# Antibody recognition of a LigA-related protein

The target was a DNA ligase LigA-related protein from Gammaproteobacteria.

Target sequence, possibly a single domain: MYTEDQVKEIMQLTGELLQPNNYSDTQSVAMLSKALRFHEYRYYVLSEPLIADIEYDTLYKKLVELETRNPK

Starting Fv, numbered sequentially along each chain: VH: EVKLQQSGAELVKPGASVKLSCTASGFTLTGSVIHWVKQRPGQGLEWIGRILTSYGEVKYDPKFQGKATITVDMYSNIAYLRLTSLTSEDTAVYYCGREFPFGKTFLWGAGTTVTVSS VL: DIELTQSPSSVPVTLGESVSISCRSSTSVQVINGNSQLYWFLQRPGQSPQLLIYYASNRASGVSDRFSGSGSGTDFTLRISRVEAGDFGVYYCLQASSTSYTFGSGTKLEIK

Co-folded model of the target and the binder:
Amino acid sequence: MYTEDQVKEIMQLTGELLQPNNYSDTQSVAMLSKALRFHEYRYYVLSEPLIADIEYDTLYKKLVELETRNPK
Amino acid sequence: EVKLQQSGAELVKPGASVKLSCTASGFTLTGSVIHWVKQRPGQGLEWIGRILTSYGEVKYDPKFQGKATITVDMYSNIAYLRLTSLTSEDTAVYYCGREFPFGKTFLWGAGTTVTVSS
Amino acid sequence: DIELTQSPSSVPVTLGESVSISCRSSTSVQVINGNSQLYWFLQRPGQSPQLLIYYASNRASGVSDRFSGSGSGTDFTLRISRVEAGDFGVYYCLQASSTSYTFGSGTKLEIK
């Protein structure tokens, strides 16, 4: 489902999202959703995750926090 | 409150089909893994299958291939289990369950009783 | 096709006793990120299943530390310390693999 170039792009994105950053809330929601969807695919479809479970949890909690303060 | 609300009891005749619903309340189904489980009277739990709601990808236990169809309507926030060619062996309680994330939580509905009677 | 066999099938227990329940898999349980894909559930009479343990040994949120899980490969154990009235019901192990999920045969915990 994902090409090698897409994997590299999303892994770079994942690294950025796990660190403090200056993305807007709107950008962050879009980017977190893209990363979380990819890592779900790695886990459940391929059984070959590229991040630790705690890193996934961190991304997920960030998305939930953003969605709580921007209910749209 | 976060919950899965399952549809009401069904009394159906042999050979018919039935479609059971599982409505998410307090959360969206996005990114969820939704399981369906069968339990015949006085018996253990049997896994039917699960759907990855973001991808529509479904896995079934081989015993339920051709018997069960799992779908989701993301607009209405409902997961479905369709059972076909019903026999007395299909008389059971059917549970839906949400796994999220990566097996750390399982939220279960209260179950729907299906009774197949001639 | 993976089979999970639990033993004993039934165990009478006095309140305050400790008990161990076994789950044996016909093949090695899948490991993802170092986590055995093995889960324990309790189903109390007339209720939906409740997750107790995920990844063989991690307690689910809100689950008492009287419950502990252990094991790897094909052999897994759930231990219940100081059994309380709310612990009675049927215990199931569940394995997750890339192709299917399988429940164990079940162990009924009964008051003696």

All structures and outcomes here came from computational prediction, and none was measured at the bench.

## CDR-L1 and the middle of CDR-H3

Trial 1 made VL Q37F in CDR-L1, and predicted affinity fell sharply against the starting design, the first reference. The glutamine had hydrogen-bonded to target Tyr43, whereas the variant could not be placed reliably on the target. A bulky, nonpolar ring probably fitted this site poorly.

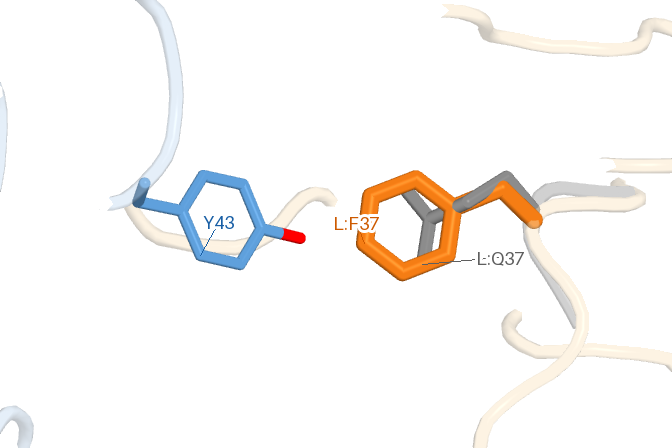
VL Q37F beside target Tyr43, with the old side chain gray, the new one orange and the target blue. The close-ups each come from a single predicted structure, whose polar contacts are dashed; the text goes by what most predictions agree on, which may be fewer bonds.

In trial 2, VH F102L in CDR-H3 was predicted to strengthen binding and became the reference. Leucine kept the ring's contacts with target Tyr43, Tyr44 and Tyr56 and added Asp53, while VH Arg50 and Lys59 gained hydrogen bonds to the target's Tyr44 backbone. The smaller hydrophobe may have settled more easily among the tyrosines.

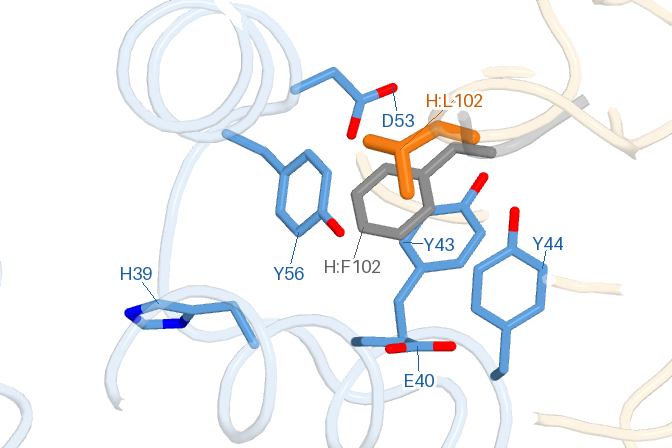
VH F102L among target Tyr43, Tyr44, Asp53 and Tyr56.

Trial 3 combined VH R50W in CDR-H2 with VL I32L in CDR-L1 and was strongly disfavored by the calculation. The arginine had bonded to the target's Tyr44 backbone, and the isoleucine had rested against target Tyr43, Ser47 and Pro49. No dependable binding arrangement emerged, and either change of shape could have been responsible.

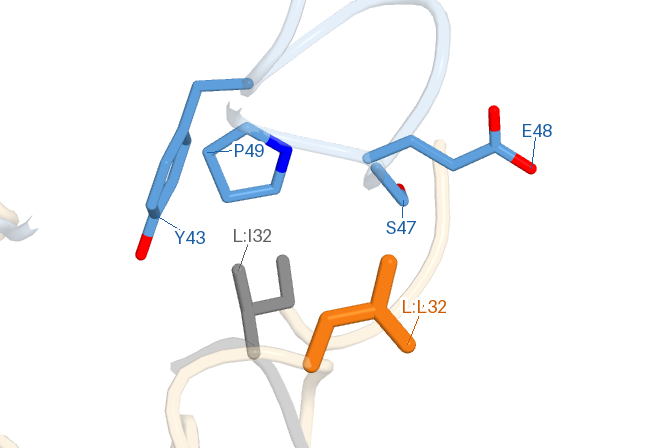
VL I32L, overlaid on the reference pose, near target Tyr43, Ser47 and Pro49.

VH L102V and VL N35Y, in trial 4, were together predicted to be harmful. The shorter valine lost side-chain contact with target Tyr44 and Asp53. In CDR-L1, tyrosine merely leaned on target Asp53 where asparagine had hydrogen-bonded, and VL Tyr55 also lost its bond to that carboxylate. Both looser packing and fewer polar partners may have mattered.

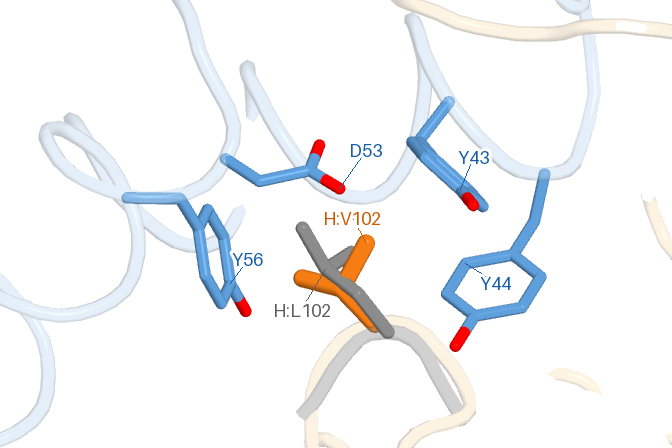
VH L102V with target Tyr43, Tyr44, Asp53 and Tyr56.

With VH S54T in CDR-H2 and VL N33I in CDR-L1, trial 5 brought a steep fall in predicted affinity. The serine had touched target Arg37. The asparagine had lain against target Pro49 and hydrogen-bonded to Asp53 and the Ile51 backbone, which an isoleucine side chain cannot do. That loss was a plausible cause, but the variant's placement was too uncertain to tell.

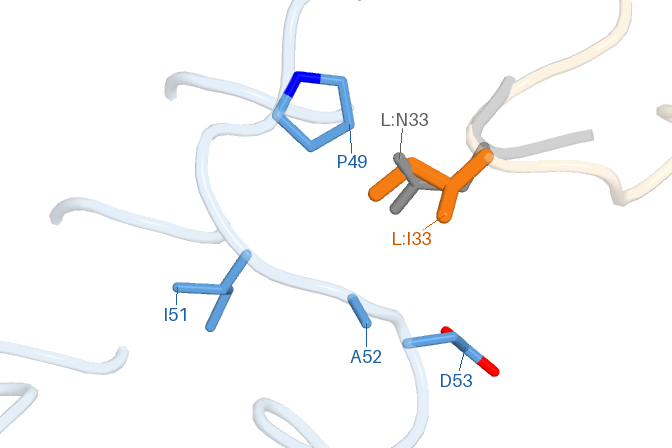
VL N33I near target Pro49, Ile51 and Asp53.

Trial 6 paired VH L52V in CDR-H2 with VH L102V and was predicted to weaken binding. VH Val52 met target Glu40 and Val45 instead of Tyr44, and VH Val102 lost both its packing and its backbone bond with that tyrosine. Neighboring CDR-H3 residues picked up contacts there, apparently without replacing the longer leucines.

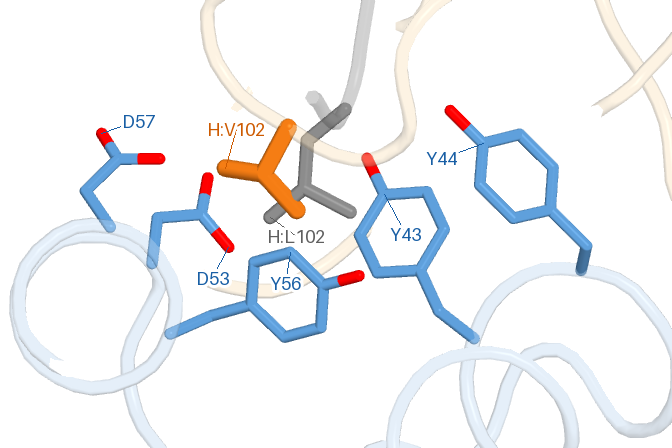
VH L102V beside target Tyr43, Tyr44, Asp53 and Tyr56.

## CDR-H1, CDR-H2 and the rim

Trial 7 introduced VH G31H, VH Y55N and VL S97T, and predicted affinity rose greatly, making this the reference. In CDR-H1, glycine had only grazed target Glu40; histidine hydrogen-bonded to it and reached Ser33 and Leu36. VH Ser54 also bonded to target Glu40, and VH Arg98 to target Tyr60. In CDR-H2, asparagine gave up the tyrosine's bonds to target Tyr2 and the Arg37 backbone, while VL position 97 in CDR-L3 had no lasting contact either way. The histidine seemed the likeliest contributor, although it was not tested alone.

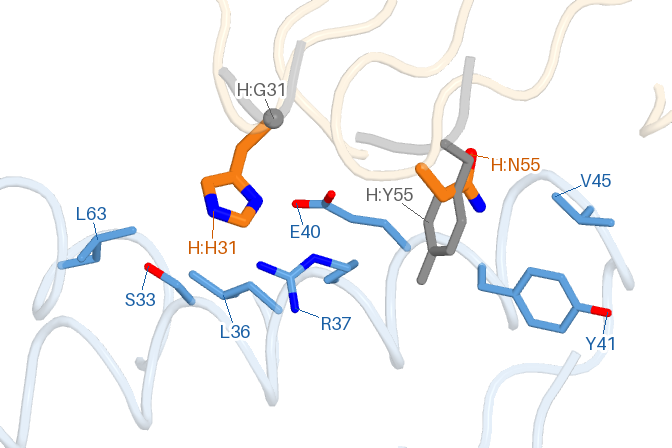
VH G31H and Y55N with target Ser33, Leu36, Arg37, Glu40 and Tyr41.

The calculation favored trial 8, VH E57D with VH F100W, which became the reference. The CDR-H2 acid stayed against target Val45. In CDR-H3, tryptophan rested on target Tyr60, which phenylalanine had only brushed, suggesting that the broader ring bridged a gap. VL Ser98 also reached target Val45, so the gain may have had several sources.

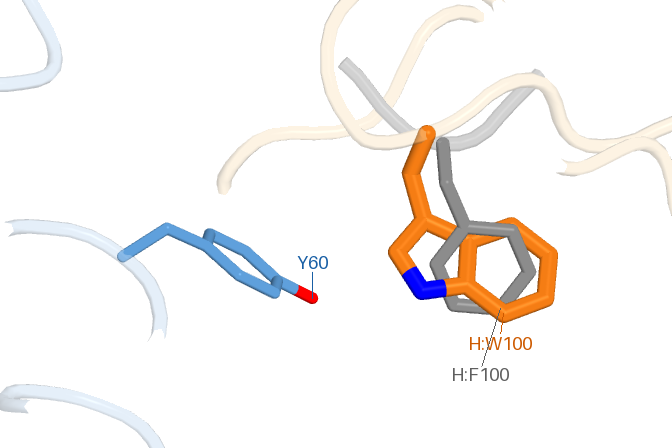
VH F100W against target Tyr60.

VL T99E in CDR-L3, trial 9, was predicted to be harmless but no help, and was not kept. Neither residue engaged the target consistently, so the new charge presumably found nothing to attract or repel.

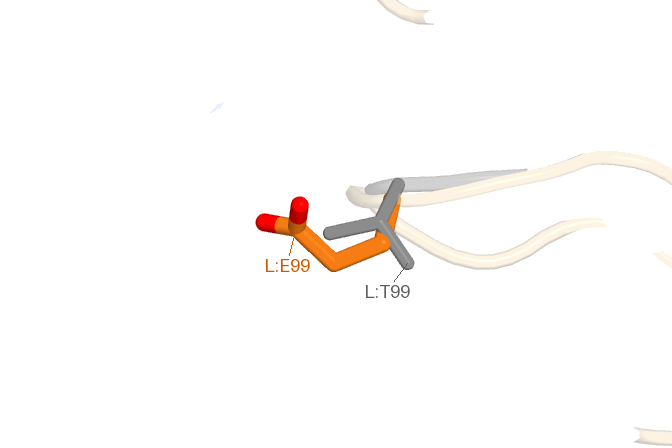
VL T99E, with no target residue close enough to draw.

## The helical surface and adjoining loop

Trial 10, VH H31K with VH L102T, was predicted to be very harmful. It removed the histidine at target Glu40 and the leucine among the target's tyrosines, and no trustworthy complex resulted. Lysine could in principle pair with glutamate but lacks the flat ring, while threonine is short and polar for an aromatic pocket.

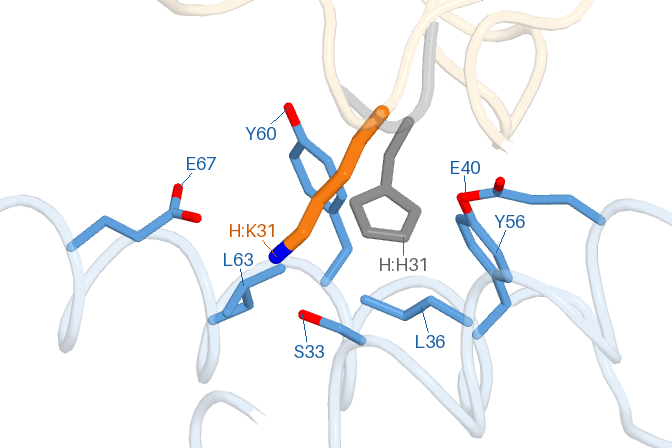
VH H31K, overlaid on the reference pose, near target Ser33, Leu36 and Glu40.

Predicted affinity dropped steeply with VH H31T and VH K104Y in trial 11. Threonine engaged target Tyr60 rather than Ser33, Leu36 and Glu40. In CDR-H3, tyrosine still touched target Asp57 but could not reproduce the lysine's salt bridge. Leaving both acids without these partners probably contributed.

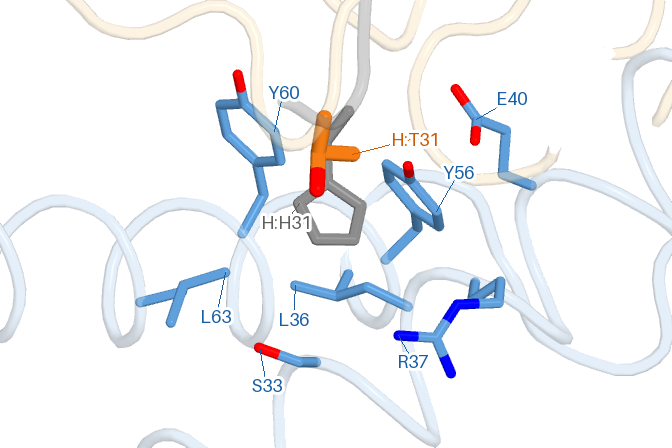
VH H31T with target Leu36, Glu40 and Tyr60.

Trial 12 joined VH L102F to VL I32D and was heavily disfavored by the calculation. Phenylalanine kept the leucine's contacts, although trial 2 had preferred leucine. Aspartate abandoned the isoleucine's packing with target Tyr43, Ser47 and Pro49 and sat near Glu48, where repulsion was likely. VL Gln30 and Asn33 also lost bonds to this target loop.

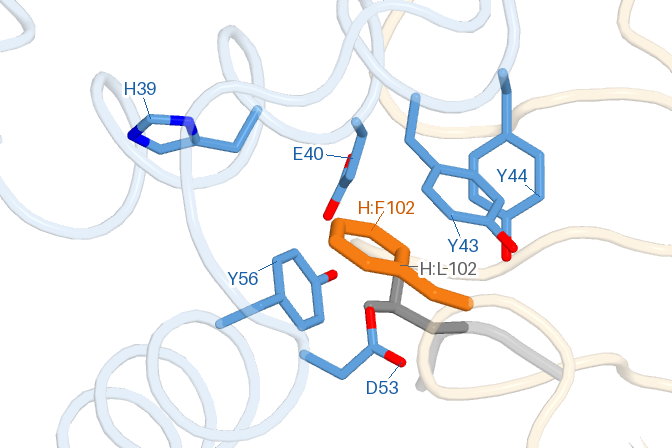
VH L102F among target Tyr43, Tyr44, Asp53 and Tyr56.

In trial 13, VH S54P and VH W100E were predicted to weaken binding. Proline stayed against target Arg37 but had no hydroxyl to offer Glu40. Glutamate touched and hydrogen-bonded to target Tyr60, yet this evidently did not offset the combined loss of the serine's bond and the broad ring.

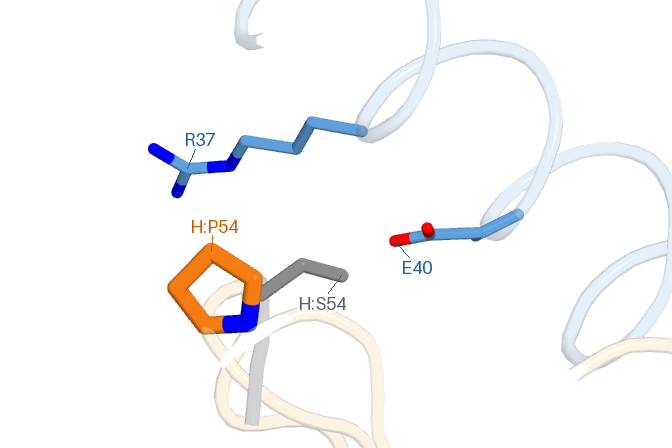
VH S54P beside target Arg37 and Glu40.

## The heavy-chain loops and their neighbors

VH T53V and VH P101G, in trial 14, were predicted to be helpful and gave the next reference. VH position 53 in CDR-H2 remained without a persistent contact. In CDR-H3, glycine surrendered proline's packing with target Tyr56 and Tyr60 and only skimmed Asp57, while VH Asn55 gained contact with target Tyr41 and a bond to the Arg37 backbone. The edited residues' own contacts did not explain the gain; the loops may have resettled.

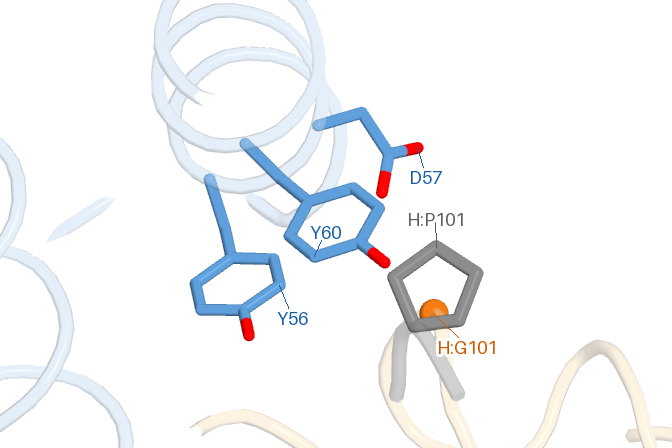
VH P101G near target Tyr56, Asp57 and Tyr60.

Trial 15 made VH T28I, VH G103L and VL Q37D, left predicted affinity essentially unchanged, and was not kept. VH position 28 in CDR-H1 stayed marginal to target Glu67, and VL Asp37 lost the bond to target Tyr43. CDR-H3 exchanged partners: VH Leu103 bonded through its backbone to target Asp57 instead of Tyr44, while VH Lys104 left its salt bridge for target Tyr43 and Tyr44. Gains and losses may have balanced.

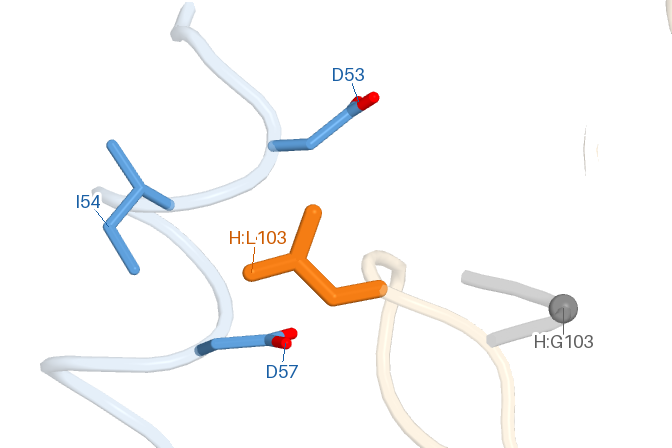
VH G103L near target Asp53, Ile54 and Asp57, with the old binder overlaid on the new pose.

Predicted affinity fell in trial 16, with VH L52F and VL N33T. Phenylalanine extended the leucine's contacts to target Tyr41 and Val45, but VH Ser54 and Asn55 lost their hydrogen bonds, perhaps through crowding. Threonine, seemingly too short, lost the asparagine's bonds to target Asp53 and the Ile51 backbone.

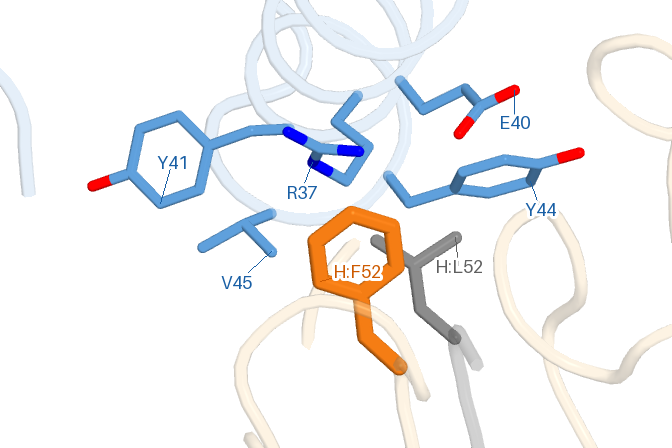
VH L52F with target Glu40, Tyr41, Tyr44 and Val45.

## What the target wants

The best design came from trial 14 and carried VH G31H, T53V, Y55N, E57D, F100W, P101G and F102L, plus VL S97T. Its interface was modelled with confidence, and its predicted binding was far stronger than at the start.

Final sequence: VH: EVKLQQSGAELVKPGASVKLSCTASGFTLTHSVIHWVKQRPGQGLEWIGRILVSNGDVKYDPKFQGKATITVDMYSNIAYLRLTSLTSEDTAVYYCGREWGLGKTFLWGAGTTVTVSS VL: DIELTQSPSSVPVTLGESVSISCRSSTSVQVINGNSQLYWFLQRPGQSPQLLIYYASNRASGVSDRFSGSGSGTDFTLRISRVEAGDFGVYYCLQATSTSYTFGSGTKLEIK

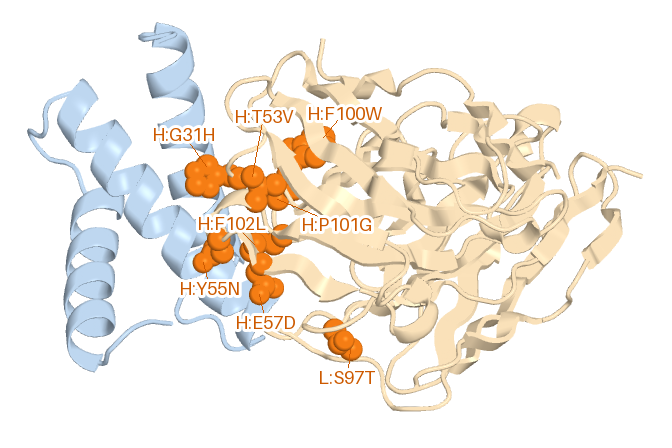
The final complex, target pale blue and binder pale orange, with side chains that differ from the start as orange spheres.

The predictions favored hydrophobes sized to the target's tyrosines: VH Leu102 among Tyr43, Tyr44 and Tyr56, VH Leu52 against Tyr44, VH Trp100 on Tyr60, and VL Ile32 between Tyr43 and Pro49. VH Glu99 supplied a hydrogen bond to target Tyr44 throughout.

They also favored donors facing the target's acids: VH His31 and Ser54 at Glu40, and VL Asn33 and Asn35 at Asp53. VH Lys104 paired with target Asp57, although a rearranged loop managed without that salt bridge.

The calculation disfavored phenylalanine at VL 37 or VH 102. It also disfavored variants that shortened the VH leucines, enlarged VH Leu52, replaced the donors, or put an acid near target Glu48. Those edits came in combinations, so their individual costs remained inferences.